A binder to this site on a phosphopantetheine-binding protein from Paenibacillaceae faces a mixed chemical problem. The site is largely helical, with exposed leucine, isoleucine and methionine side chains among several acidic residues and an arginine. The antibody Fv must cover the greasy surface while leaving each charge either a partner or access to water.

Target sequence: MTNEIREKVMEMLVDVLAEEGEGIGEIGPDDDLSEFGVNSMTFIRLVLALEMEFGVSWEDDDLQYQNFLTLNNIIRYVEATMASTSA

Starting Fv: VH: EVQLVESGGGLVQPGGSLRLSCVASGLTAKYYILSWVRQAPGKGLEWVSAITSRGDITYYSDSVKGRFTISRDSSMNTLYLQMDSLRVEDTAVYFCARLEVGKDPSTGSSILGMDYWGQGTLVTVSS VL: QSVVTQPPSVSAAPGQKVTISCSGGSFGDDIVFVSWYQQLPGTAPKLLIYDNSKRASGIPDRFSGSKSGTSATLDITGLQTGDEADYYCGTFELSKRRQVFGGGTKLTVL

Modelled complex:
């Protein structure tokens, strides 16, 4: 589960950051993604791509830029939202 | 290279129904949103409804919620808008448009804006 | 809810500069990005500017956009009679996953 989500998130980061960042090398689980080109301009694209890929939808309070600055934070938000919306 | 073509507009009485189609070609991005945007005669643009590229998440403006249904047949690259309980104020040209979310492989870029629009189809609701 | 406001009309002579304003309470948020559309009479809208200030493909550099505070602007320099159109600003409102448009501005070239 976590490894599958991690792999998909990495694919999406490559897709979202194609115009913005240097090539995405190996990203550690707690690395600050802002150093890899994730910024406020790419944040919207990242949120929408995650929602489309995982079938989740976040509330306004969760849509804070700082909640999506590390792989671990993204994975935690995806897993938590999938668990609460299990249908 | 993306091309959107609307059809299905026409004259209908209040309370009637109509289904619009938008045939899309050249949609190579994995993540995008397709939208219906309408424009009443002499008025501005009004967002109506949207559907995600997978076709599983839909959104509606408050003015049409409960009356309109957006759907998609991805095997035919066709977007639909089923309009029920039509009112005179639904009279408008209806445009199909794309919001790109992810990188477009054909251009190598990502645009957070409605970068492709169809020509529009006119819906007239009158007695 | 979200209100995006534009002046209903602006005018200027050929060769002059015109500025079209667009305001919205949410524009001050770093994750709110403004786009601009041109709609020539009888045609579909065309994207001019996205991500506040980036020109869409094929758009000449006499069109420029910016966003500051709760306001955004579209500047058109070297005004041509072919620029006579309606201009809309818009934003994607992430919280509601919807597009919001301003009321539009009719540009007349005198």

All structures and binding outcomes here are computed, and none is measured. Residues are numbered sequentially along each chain, not by an antibody scheme. Antibody residues are marked heavy-chain or light-chain, and each design is compared with its parent, the best design so far.

## Design 1: heavy-chain G108D

The heavy-chain G108D variant is predicted to engage the target about as strongly as the parent. This CDR-H3 glycine only grazes target E19, and aspartate finds no stable partner. The new charge probably stays in water, and the mutation is not kept.

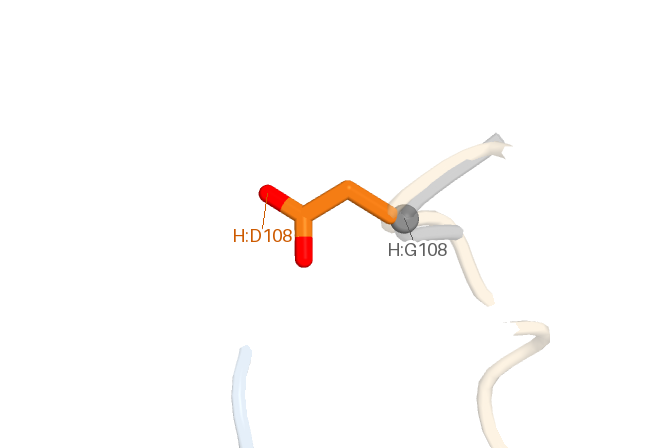
Heavy-chain G108D, with the old residue gray and the new one orange; target residues, blue in close-ups, are too distant to appear here. Only one of the repeated predictions is pictured each time, with dashes for its possible hydrogen bonds; the discussion ignores those that don't recur across predictions.

## Design 2: light-chain L94D

With light-chain L94D, predicted binding worsens sharply. The CDR-L3 leucine rests against target I44, L48 and L63, an entirely hydrophobic group. The mutant cannot be placed reliably on the target, so its contacts are unknown. A likely explanation is that aspartate would have to shed water here with no polar partner in return. Leucine stays.

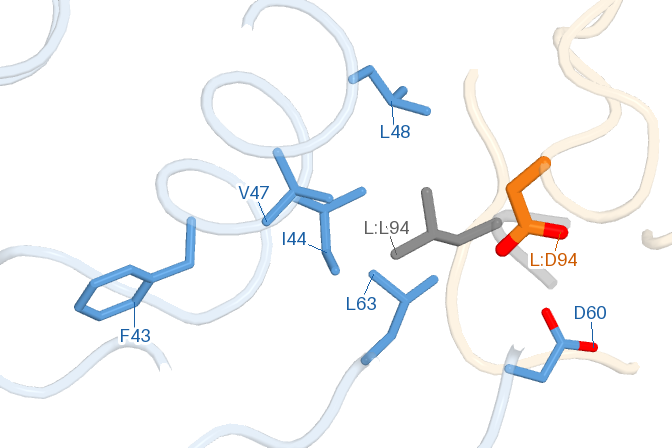
Light-chain L94D with target F43, I44, V47, L48, D60 and L63.

## Design 3: light-chain F92V

Next comes light-chain F92V, and modelled binding drops. The CDR-L3 phenylalanine reaches target L48, whereas valine makes no lasting contact. Heavy-chain I33 picks up target L48 and heavy-chain I57 meets target E51, but these apparently do not compensate. Hydrophobicity seems insufficient without reach, and the parent stands.

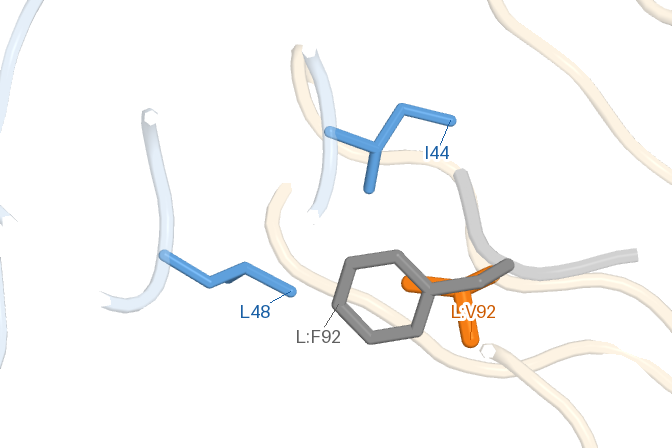
Light-chain F92V with target I44 and L48.

## Design 4: heavy-chain S110A

Heavy-chain S110A modifies CDR-H3, and predicted affinity rises. Serine lies against target E19, hydrogen-bonds to it through the backbone, and also hydrogen-bonds to target R45. Alanine gives these up and simply packs against R45. Elsewhere, heavy-chain I33 gains target L48 and light-chain L94 gains target F43.

An interface hydrogen bond replaces one made with water, so its net value can be small. Removing the hydroxyl may let the hydrophobic surfaces settle together more closely. This design becomes the parent.

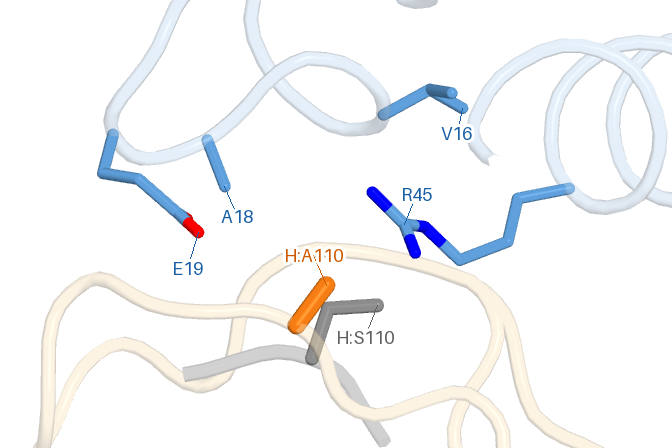
Heavy-chain S110A with target V16, A18, E19 and R45.

## Design 5: heavy-chain S53L

The heavy-chain S53L variant is expected to bind less strongly. The CDR-H2 serine brushes target M52, but the larger leucine holds no steady contact. Salt bridges form from heavy-chain K30 to target E11 and from light-chain D51 to target R45, while light-chain L94 loses target F43 and V47. Trading hydrophobic packing for salt bridges may be a poor exchange here, and serine is retained.

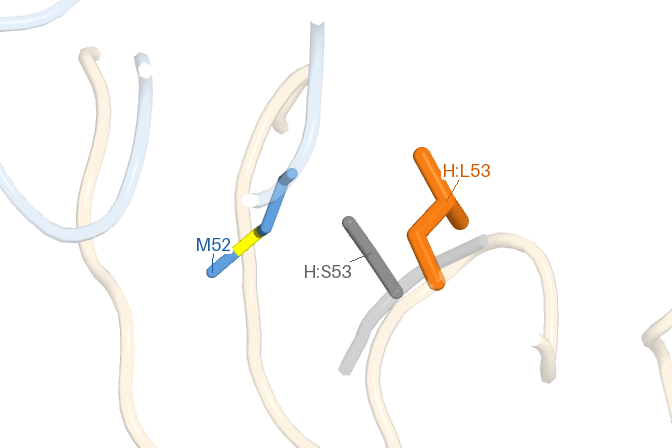
Heavy-chain S53L with target M52.

## Design 6: heavy-chain L112M

Once heavy-chain L112M is introduced, the modelled antibody binds neither more tightly nor more weakly. The CDR-H3 leucine touches target I44 and R45, and methionine keeps only I44. Its similar size and nonpolar character probably make it an adequate substitute, but the parent is unchanged.

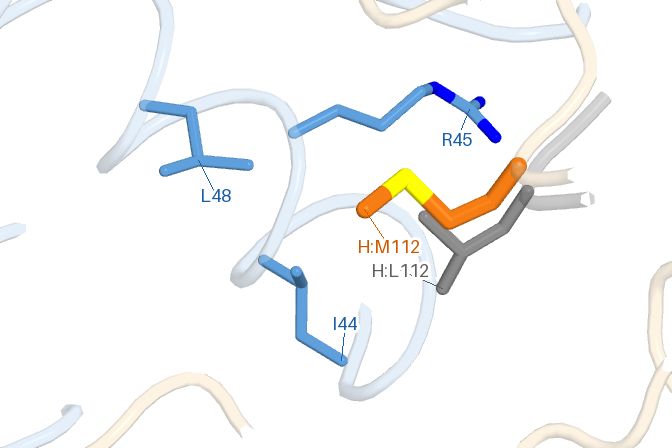
Heavy-chain L112M with target I44, R45 and L48.

## Design 7: heavy-chain G55N

The heavy-chain G55N variant is predicted to engage the target more strongly than the parent. The CDR-H2 glycine has no stable contact, whereas asparagine hydrogen-bonds to the backbone of target M52 and E53. It takes over those bonds from heavy-chain R54, which now packs against M52, as does heavy-chain I57.

These target residues lie near the end of a helix, where backbone carbonyls often lack partners and suit an amide donor. The gain plausibly comes from keeping that backbone satisfied while covering more of the methionine. Heavy-chain S110A+G55N is now the parent.

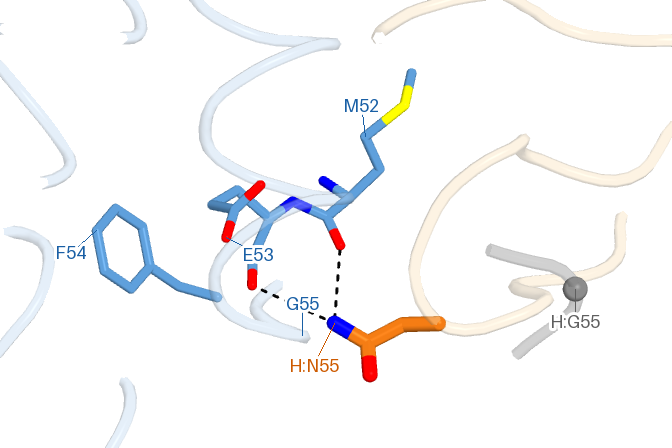
Heavy-chain G55N, with the old binder laid onto the new pose, beside target M52, E53, F54 and G55.

## Design 8: heavy-chain L112M

When heavy-chain L112M is made in the new parent, computed binding holds. Leucine again contacts target I44 and R45, but this time methionine keeps R45. The flexible side chain seems able to lean either way without net benefit, so leucine remains.

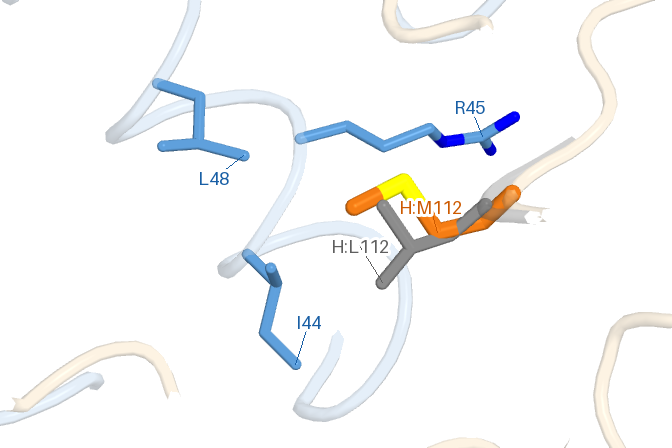
Heavy-chain L112M beside target I44, R45 and L48.

## Design 9: heavy-chain K103R

Heavy-chain K103R is tried, and modelled binding holds steady. The CDR-H3 lysine packs against target D15 and A18, and its backbone makes two hydrogen bonds to D15. Arginine retains the D15 packing and the bond between the two backbones, losing the rest. Keeping that bond and the positive charge may be enough. The mutation is not carried forward.

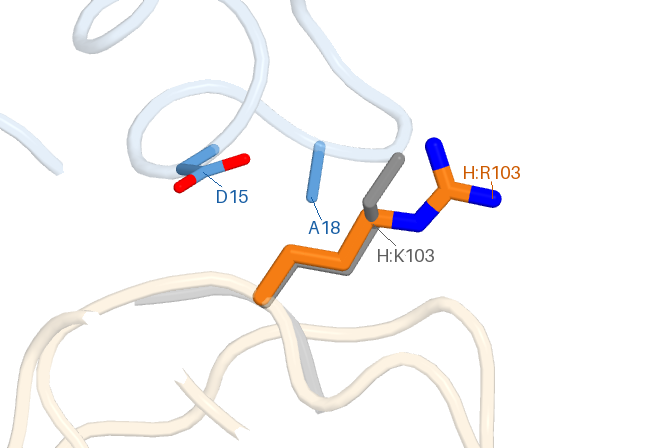
Heavy-chain K103R with target D15 and A18.

## Design 10: heavy-chain V101S

Heavy-chain V101S alters CDR-H3, and predicted affinity falls steeply. Valine nestles among target R45, L48, A49 and M52, with a hydrogen bond from its backbone to R45. Serine only skims R45, L48 and M52.

The losses spread: heavy-chain Y31 leaves target M12 and D15, and heavy-chain I33 leaves target L48. New contacts from heavy-chain N55 to target G55 and heavy-chain L112 to target M41 do not make up for them. A small polar residue probably leaves this hydrophobic center underfilled. Valine stays.

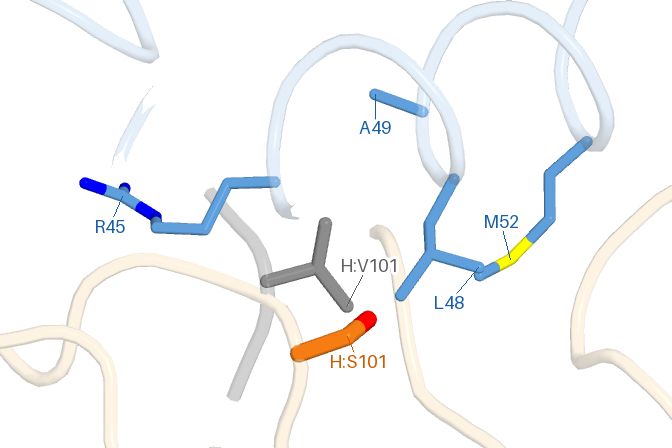
Heavy-chain V101S with target R45, L48, A49 and M52.

## Design 11: heavy-chain S53L

On the current parent, the heavy-chain S53L variant is again expected to bind less strongly. Serine and leucine both merely graze target M52. Heavy-chain R54, heavy-chain N55 and light-chain I31 gain contacts with target E53, G55 and I44, respectively. However, heavy-chain I57 loses target M52, and heavy-chain V101 loses target A49 and its hydrogen bond to R45.

In both backgrounds, leucine appears to disturb packing elsewhere while adding little of its own. It is not kept.

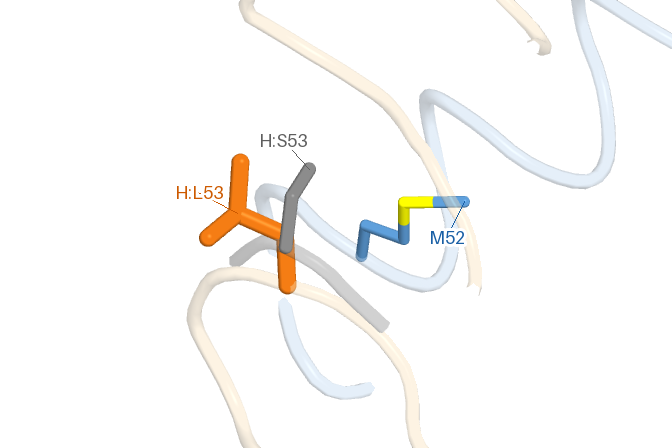
Heavy-chain S53L beside target M52.

## Design 12: heavy-chain M114L

With heavy-chain M114L in place, the antibody is predicted to be neither a tighter nor a weaker binder. Neither side chain at this CDR-H3 position makes lasting contact with the target, which fits a neutral result for a conservative exchange. The parent stands.

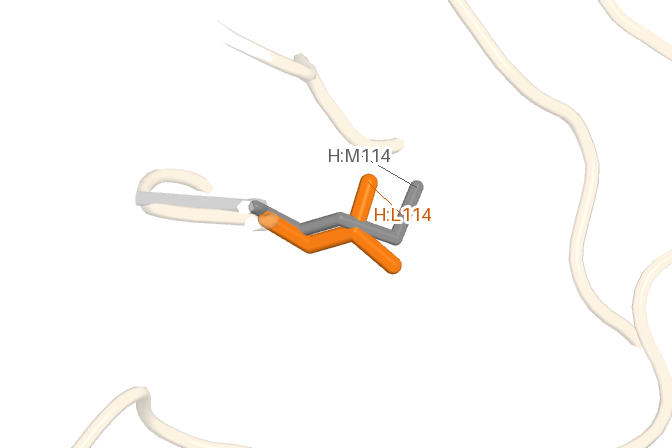
Heavy-chain M114L, with no target residue near enough to be drawn.

## Design 13: heavy-chain S109R

The heavy-chain S109R variant is computed to engage the target about as strongly as the parent. The CDR-H3 serine lightly touches target A18 and E19, while arginine lies against E19 and forms a salt bridge with it. On this target loop, the cost of desolvating the charges and ordering a long side chain may cancel the attraction. Serine remains.

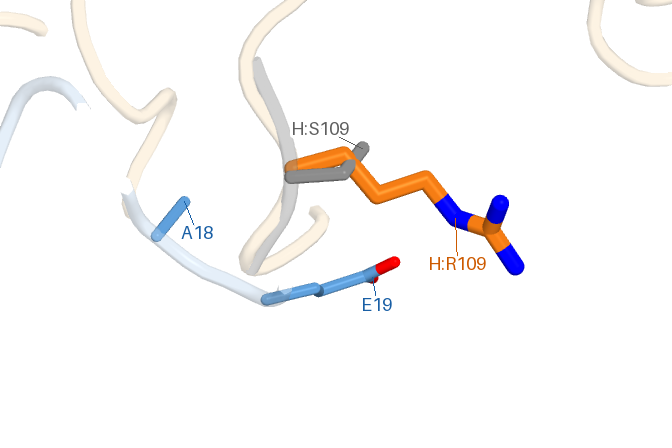
Heavy-chain S109R with target A18 and E19.

## Design 14: heavy-chain V101I

For heavy-chain V101I, predicted binding holds. Isoleucine keeps the packing against target R45, L48 and M52, though the A49 contact and the hydrogen bond to R45 disappear, and heavy-chain I33 loses target L48. A branched aliphatic residue one carbon larger seems to fill the site adequately without improving on valine, which is retained.

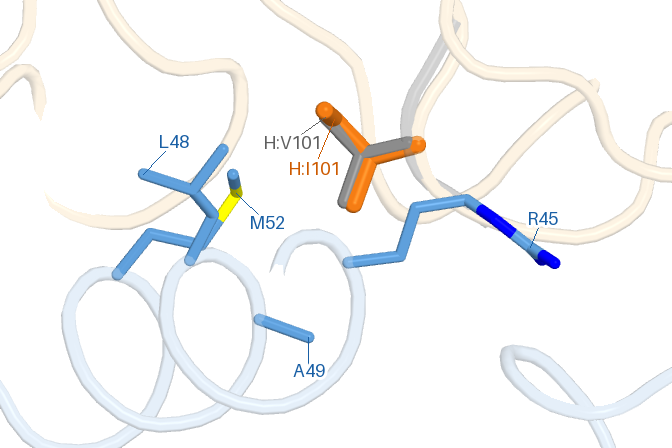
Heavy-chain V101I with target R45, L48, A49 and M52.

## Design 15: heavy-chain A110W

Next is heavy-chain A110W, and modelled binding drops. In this parent, alanine only brushes target V16, A18, E19 and R45. Tryptophan presses against target V16, L17, E19 and R45. Heavy-chain K30 gains a salt bridge to target D15 and heavy-chain N55 meets target G55, but heavy-chain K103 loses a backbone hydrogen bond to D15.

More contact need not mean a better fit. The bulky ring may crowd the loop or screen nearby charges from water. Alanine stays.

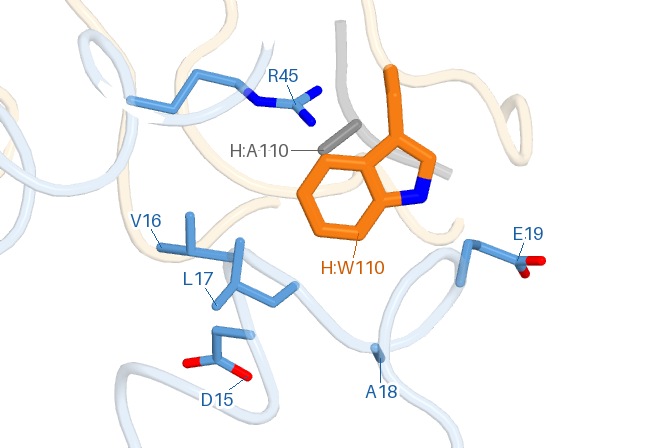
Heavy-chain A110W with target D15, V16, L17, A18, E19 and R45.

## Design 16: light-chain L94M

The light-chain L94M variant is expected to bind about as strongly as the parent. Leucine now spans target F43, I44, V47, L48 and L63, and methionine keeps the last three. Set beside the aspartate result, this suggests that nonpolar character matters more here than exact shape. The parent is unchanged.

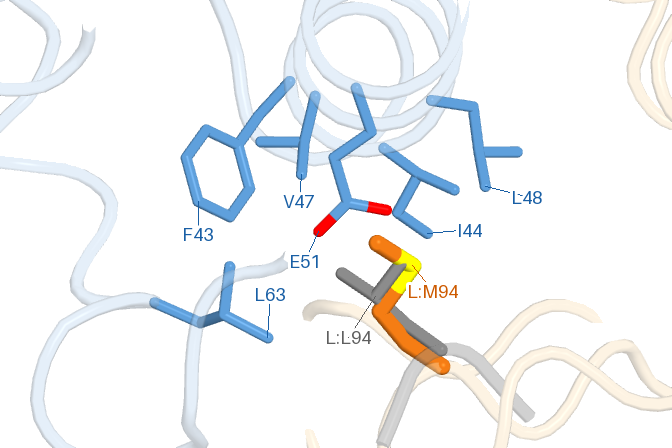
Light-chain L94M with target F43, I44, V47, L48, E51 and L63.

## Design 17: heavy-chain V101Y

Heavy-chain V101Y changes CDR-H3, and predicted affinity falls far below the parent's. Tyrosine still contacts target R45, L48 and M52, but lacks valine's A49 contact and hydrogen bond to R45. Heavy-chain I33 and I57 lose target L48 and M52, respectively, and heavy-chain K103 loses a hydrogen bond to target D15. The ring is probably too large, propping its neighbors away from the target. Valine is retained.

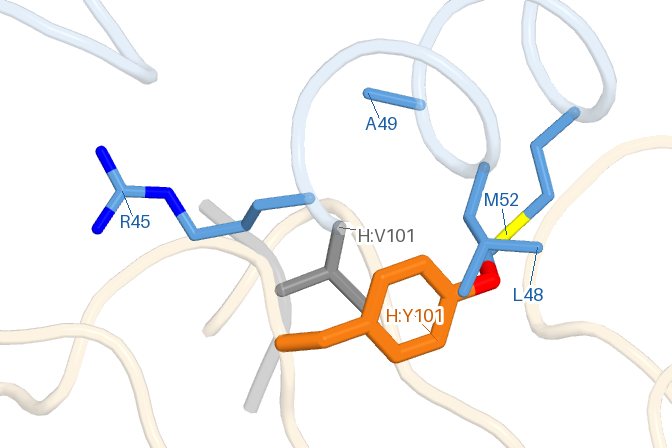
Heavy-chain V101Y with target R45, L48, A49 and M52.

## The resulting antibody

The best design is heavy-chain S110A+G55N. It is predicted to bind far better than the starting Fv, and its interface is modelled with moderate confidence.

Final Fv: VH: EVQLVESGGGLVQPGGSLRLSCVASGLTAKYYILSWVRQAPGKGLEWVSAITSRNDITYYSDSVKGRFTISRDSSMNTLYLQMDSLRVEDTAVYFCARLEVGKDPSTGSAILGMDYWGQGTLVTVSS VL: QSVVTQPPSVSAAPGQKVTISCSGGSFGDDIVFVSWYQQLPGTAPKLLIYDNSKRASGIPDRFSGSKSGTSATLDITGLQTGDEADYYCGTFELSKRRQVFGGGTKLTVL

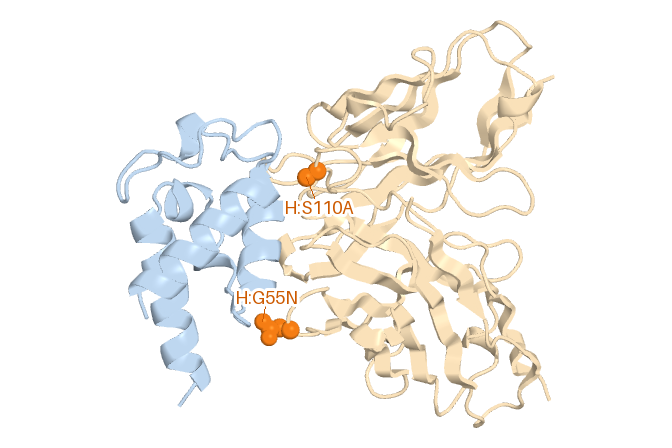
The whole final complex, with the target pale blue, the antibody pale orange and the side chains of heavy-chain S110A+G55N as orange spheres.

The predictions favor closely fitted nonpolar cover over target I44, L48 and M52. Heavy-chain position 101 suits valine or isoleucine, light-chain 94 and heavy-chain 112 accept leucine or methionine, and light-chain 92 benefits from the reach of phenylalanine. Around that core, they favor a small alanine at heavy-chain 110 and an asparagine at heavy-chain 55 that bonds to the target's helix end. Heavy-chain Y31 and light-chain F33 add aromatic packing, and light-chain R97 pairs with target E51, although no mutation tests these three.

The changes to avoid, by the same predictions, are a negative charge at light-chain 94, a small polar or large aromatic residue at heavy-chain 101, a short side chain at light-chain 92, and bulk at heavy-chain 53 or 110. Added charges at heavy-chain 108 and 109 bring no computed gain, even when a salt bridge forms.